Editing a minibinder against a ubiquinone biosynthesis protein

The target is a ubiquinone biosynthesis protein, or possibly one domain of it: MYEFQKQNSAQTLKEGLEEFYSINPAFKEILNIDSPNTRIFKEHDYTHVLFGLGTSIEEESLLDTYVIWGMKFNWGSIIDFYKDPDYSEFIKTITTKHGGYWGIFKIYMSLMPLKFKIFKLCMKMNKRWNYHHISDEYLNKSLKEIREEYNIELLPLDQIPIGRYQSSQMK

The starting binder is a 70-residue miniprotein: MTLEELYKLGGEKFDKAKTLEEALKVAEEIFEEAKEIYRKQPNYSPDVIAVIEAEKTVFKLFLEVVFKNQ

The predicted pose of the binder on its target:
Amino acid sequence: MYEFQKQNSAQTLKEGLEEFYSINPAFKEILNIDSPNTRIFKEHDYTHVLFGLGTSIEEESLLDTYVIWGMKFNWGSIIDFYKDPDYSEFIKTITTKHGGYWGIFKIYMSLMPLKFKIFKLCMKMNKRWNYHHISDEYLNKSLKEIREEYNIELLPLDQIPIGRYQSSQMK
Amino acid sequence: MTLEELYKLGGEKFDKAKTLEEALKVAEEIFEEAKEIYRKQPNYSPDVIAVIEAEKTVFKLFLEVVFKNQ
């Protein structure tokens, strides 16, 4: 369990993102691309830190549920993210790795009980996280302080079936 | 129908879908059947339907990306 994944982490949001990138350097490399969508990738990466989720296919799928129900959400922003060429190439790679459409469908459906739990956790939140333009003030707040302010509860990591489907394409 | 049976059916139907339109139709059918399975559960909550609907929308976006890049 990494420090940003602890409910009461004393890391600032900025420090949590630095830890996230130390574990996932490929995600940091995307920020070097001079593109209109680079801001959207960084904003997404902060949601990994805020909700304490890593980058496995299971965790990305569960993070989508936190984003939909726990943030000031706009389907237009999600559509723009999915249509970005670099994200599209990532999605194609993931789909091939996990057995095509059926493999991805199976993963999504197997996670439904946890997604319902995340929905309930999000309904307890005091306010929704603002997806856009994270301020310097919030970058310097601790994860503990932010999570207390919003009443964010992290999904217990030991409930996530990480790695069960990462090699399913090989069957 | 059980969830396990739905998984098998979805796999079979998605394997046969060769166009985005066909894949989107399969997704619509399969996620609607998932809603019906959950509606019949003794501890059913309407919130479950909202979560499944959101997942259907995300999965359809995923299909659009995959088919557009083929």

Every structure and every effect on binding described here is computed, not measured.

Does N69R disrupt the binder's association with the target?

Result: No, predicted association is essentially unaffected. Asn69, at the end of the binder's third helix, hydrogen bonds to target Ser88, while arginine finds no lasting partner. That bond appears dispensable. The starting design remains the parent, the best design so far, on which the next variant is built.

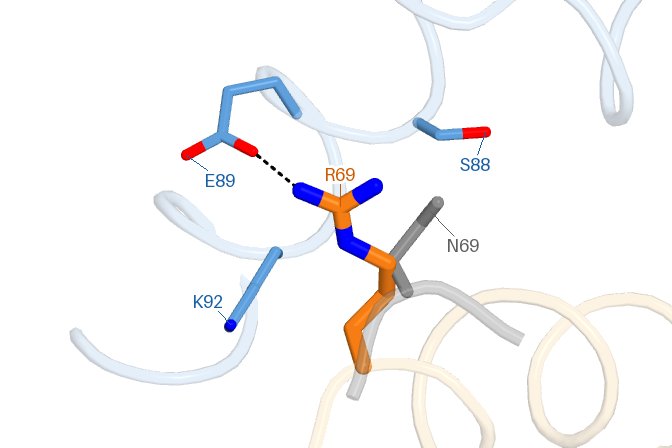
N69R near target Ser88, Glu89 and Lys92, with the old side chain gray, the new one orange and target residues blue. Dashes in these pictures mark polar contacts in a single prediction; the text counts only contacts that most of the models share.

Do G11K and D47E strengthen the binder's hold?

Result: Yes, predicted binding strengthens, and this variant becomes the parent. In the first helix, Gly11 only grazes target Trp102, whereas lysine is long enough to lie against it. In the third, Glu47 meets target Phe119 just as aspartate does. Binder Tyr7 also gains contact with target Lys106, and binder Ala34 with target Met109.

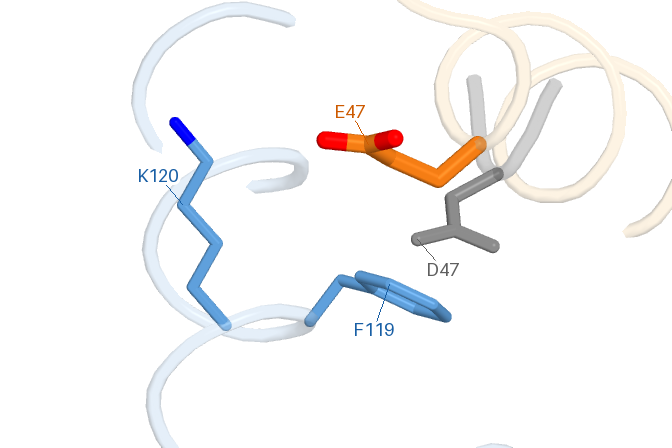
D47E beside target Phe119 and Lys120.

If we introduce I30V and V51L, does binding go down?

Result: Yes, it is predicted to drop, so the parent stays. Position 30, in the second helix, still touches target Phe105. In the third, Leu51 reaches target Trp69 and Met112 but leaves Phe119, and neighboring binder Ile52 loses target Phe116. Leucine may be too bulky here, though either edit could be responsible.

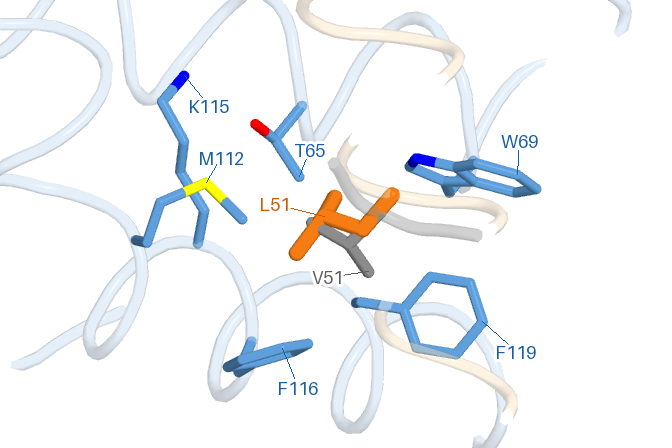
V51L among target Thr65, Trp69, Met112, Lys115, Phe116 and Phe119.

How does the variant with Y7Q and K11A compare with the parent?

Result: It is predicted to bind far more weakly and is set aside. Binder Tyr7 rests against target Phe105, Lys106 and Met109, of which glutamine keeps only Met109. Ala11 still touches target Trp102, but has less surface to offer. Thinner nonpolar packing along the first helix plausibly outweighs new backbone hydrogen bonds to target Tyr101.

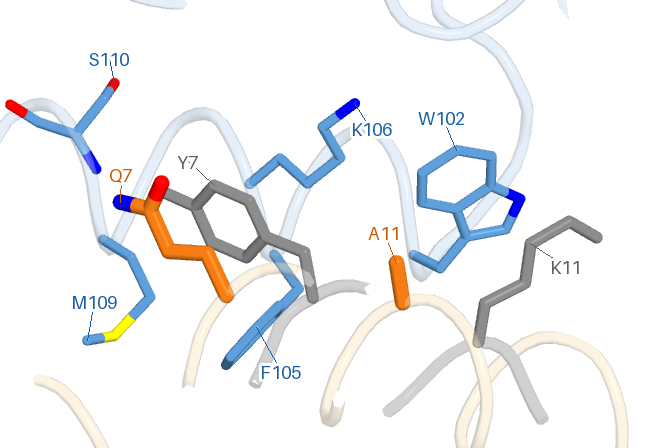
Y7Q and K11A facing target Trp102, Phe105, Lys106, Met109 and Ser110.

Do G10Y and L61E improve binding, or are they a liability?

Result: They are a large predicted liability, and neither is kept. Despite its size, Tyr10 in the first helix only brushes target Trp102, as glycine does. In the third helix, Leu61 nestles against target Ile79 and Tyr82, while glutamate makes no stable contact. Offering a charge to this greasy patch is the likelier cause.

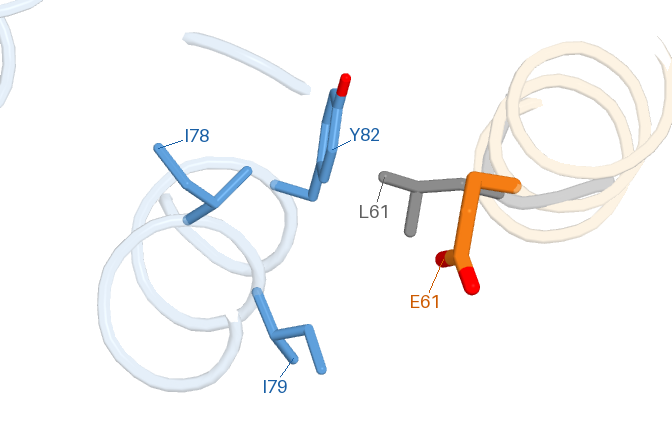
L61E near target Ile78, Ile79 and Tyr82.

Do A50L and E55P disrupt association?

Result: Yes, modelled association is severely disrupted, and the parent stands. Leu50 touches target Trp69, as alanine does. Glu55, midway along the third helix, hydrogen bonds to target Thr65 and forms a salt bridge with target Lys115, and proline loses both interactions. Proline also tends to distort helices, which may explain why binder Ile52 and Val58 lose target Phe116 and Trp75, respectively.

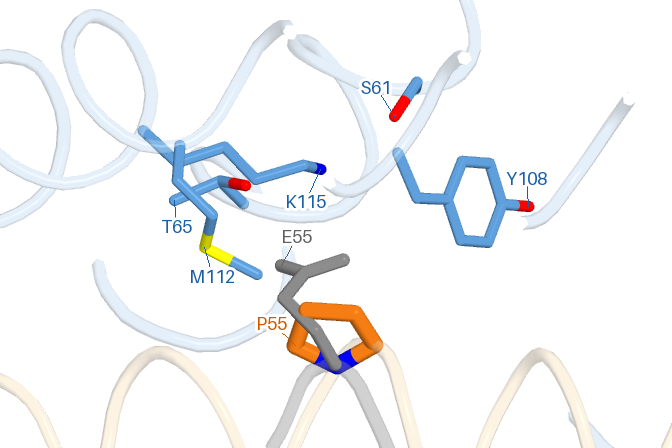
E55P with target Ser61, Thr65, Tyr108, Met112 and Lys115.

Does K25Q strengthen the binder's grip?

Result: No, predicted binding stays roughly where it was. Neither lysine nor glutamine makes a lasting target contact from this spot on the second helix. The parent keeps Lys25.

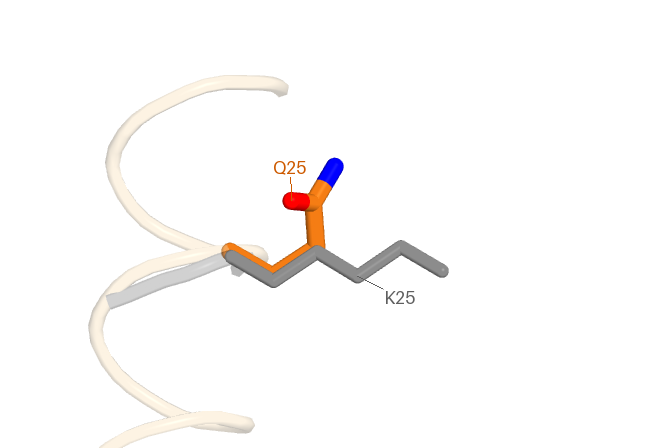
K25Q, with no target residue close enough to draw.

If we introduce L63V, does binding go down?

Result: No, it is predicted to go up, making this the new parent. Both side chains contact target Tyr101 from the third helix, while elsewhere binder Phe31 gains target Tyr108. The smaller valine may let the helices settle differently, but its own contacts do not explain the gain.

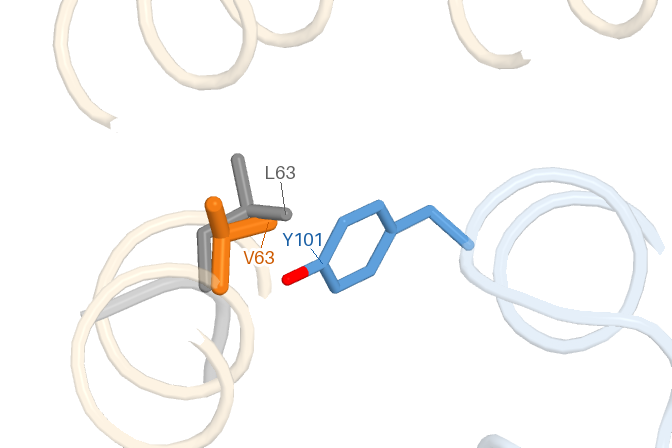
L63V beside target Tyr101.

How does the variant with Y7V and F62L bind relative to the parent?

Result: It is expected to bind more tightly, and both edits carry forward. Val7 keeps tyrosine's contacts, including a backbone hydrogen bond to target Trp102, and adds packing against that tryptophan. In the third helix, Leu62 retains target Ile91 but gives up phenylalanine's contacts with Tyr82, Thr95 and Ile104. Binder Phe31 gains target Met109, and binder Glu55 gains target Tyr108. The credit cannot be divided, but neither edited position seems to need an aromatic ring.

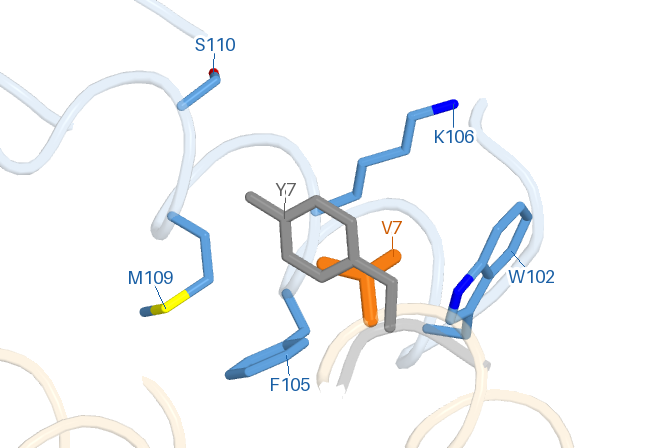
Y7V facing target Trp102, Phe105, Lys106, Met109 and Ser110.

Does E47D improve binding, or is it a liability?

Result: Neither; it is about neutral in the prediction, so Glu47 stays. Both acids lie against target Phe119. Since undoing D47E changes so little, the earlier gain probably came from its companion, G11K.

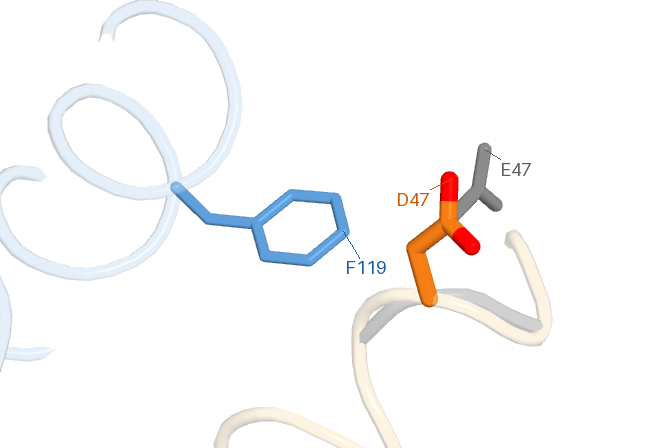
E47D beside target Phe119.

Do A54M and E55K disrupt association?

Result: Yes, predicted association suffers greatly, and the parent is unchanged. Met54 adds target Trp69 and Phe73 to alanine's contacts with Ile68 and Trp75. Lys55 finds a salt bridge with target Asp64, but loses the bond to target Thr65 and puts a positive charge beside target Lys115. Turning that attraction into repulsion is a likely cause, though crowding by methionine could contribute.

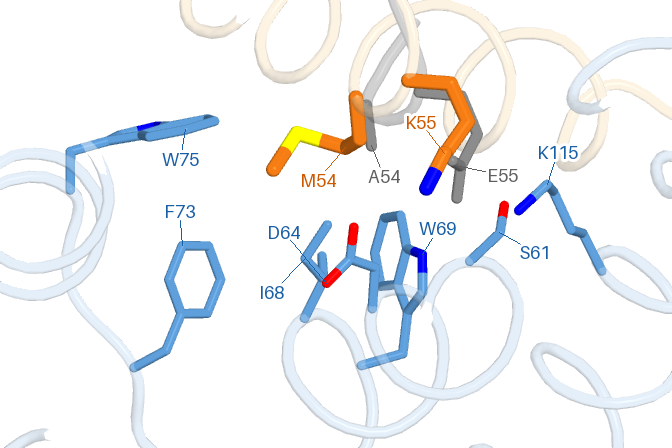
E55K and A54M among target Ser61, Asp64, Ile68, Trp69, Phe73, Trp75 and Lys115.

Does V48R strengthen the binder's hold?

Result: No, computed binding barely moves, and Val48 stays. Early in the third helix, arginine preserves valine's contact with target Phe116, presumably through its hydrocarbon stem. Its charge sits near target Lys120 with no clear net cost.

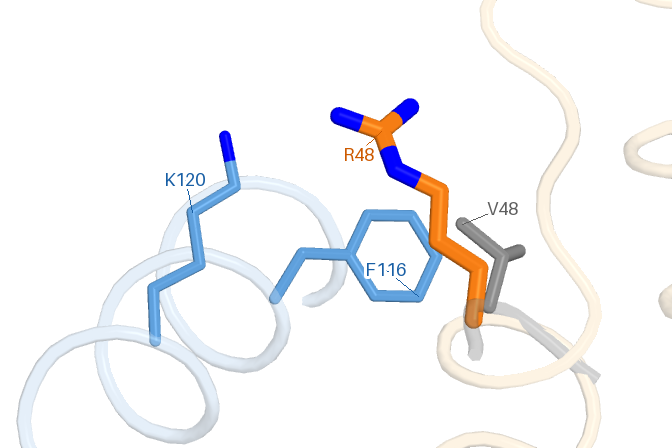
V48R near target Phe116 and Lys120.

If we introduce F59D, does binding go down?

Result: Yes, predicted binding drops sharply, and the edit is discarded. From the third helix, Phe59 fits among target Tyr101, Ile104, Phe105 and Tyr108. Aspartate hydrogen bonds to Tyr101 but loses Ile104 and Tyr108, and binder Leu6, Val7 and Phe31 shed contacts too. The new bond probably cannot repay the cost of placing a charge in such nonpolar surroundings.

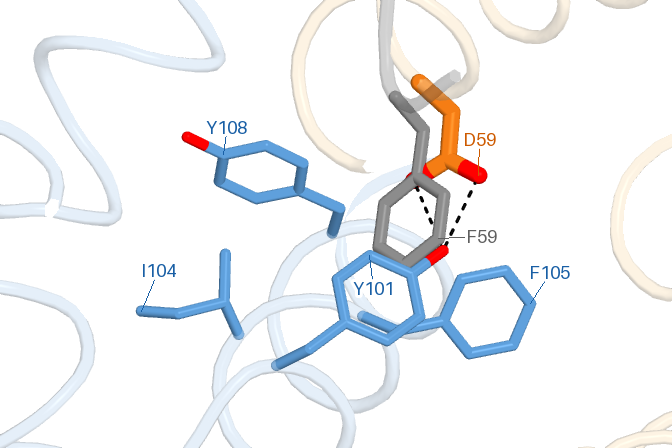
F59D among target Tyr101, Ile104, Phe105 and Tyr108.

How does the A23L variant compare with the parent?

Result: It is predicted to bind more tightly and becomes the parent. Ala23, in the second helix, hardly reaches target Tyr101, whereas leucine settles against it. Binder Phe59 gives up that tyrosine, and binder Val65 gains target Lys83. Fuller nonpolar cover for Tyr101 is a reasonable explanation.

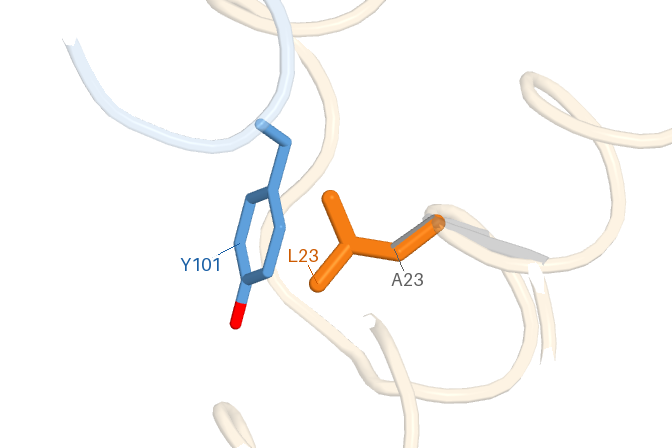
A23L beside target Tyr101.

Do E55D and F59L improve binding, or are they a liability?

Result: Neither; predicted binding is about level, so the parent stays. Asp55 loses the hydrogen bond to target Thr65 but keeps the salt bridge with target Lys115. Leu59 loses target Tyr108 but still meets Ile104 and Phe105, and contacts around target Phe116 reshuffle. Alongside the earlier variants, this suggests that negative charge at 55 and nonpolar character at 59 matter more than exact shape.

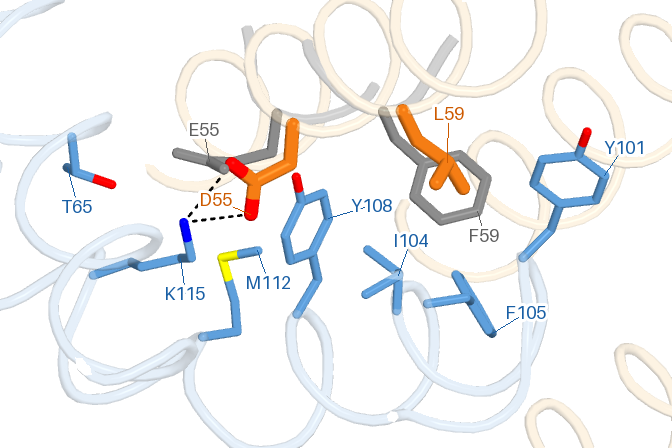
E55D and F59L with target Thr65, Tyr101, Ile104, Phe105, Tyr108, Met112 and Lys115.

The best design overall carries Y7V, G11K, A23L, D47E, F62L and L63V. It is predicted to bind far better than the start, with a confidently modelled interface.

Its sequence is: MTLEELVKLGKEKFDKAKTLEELLKVAEEIFEEAKEIYRKQPNYSPEVIAVIEAEKTVFKLLVEVVFKNQ

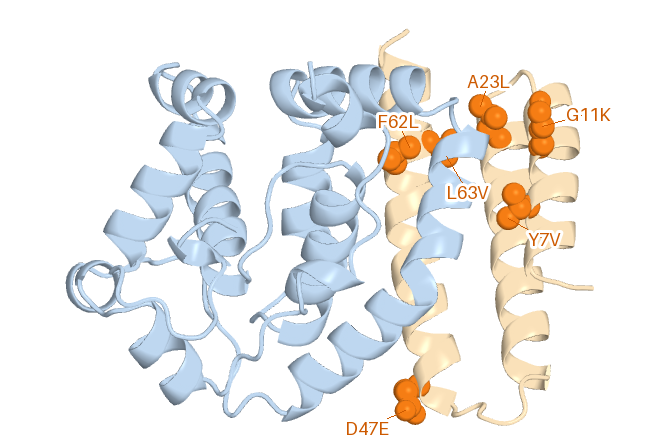
The final complex, with the target pale blue, the binder pale orange and side chains that differ from the start as orange spheres.

For this target, the predictions favor a largely nonpolar face built around the binder's third helix. That means hydrophobic side chains at 59, against target Ile104 and Phe105, and at 61, against target Ile79 and Tyr82, with an acid at 55 to pair with target Lys115. Around target Tyr101, they prefer leucine to alanine at binder position 23 and valine to leucine at 63. Against target Trp102, they favor a nonpolar residue such as valine at 7 and a long side chain such as lysine at 11. The evidence for 7, 11, 55 and 61 comes from paired edits and is less certain.

The predictions argue against aspartate at 59 and, again from paired edits, against glutamate at 61, proline or lysine at 55, glutamine at 7 and perhaps leucine at 51. Binder positions 25, 47, 48 and 69 tolerate the alternatives tried with little predicted effect.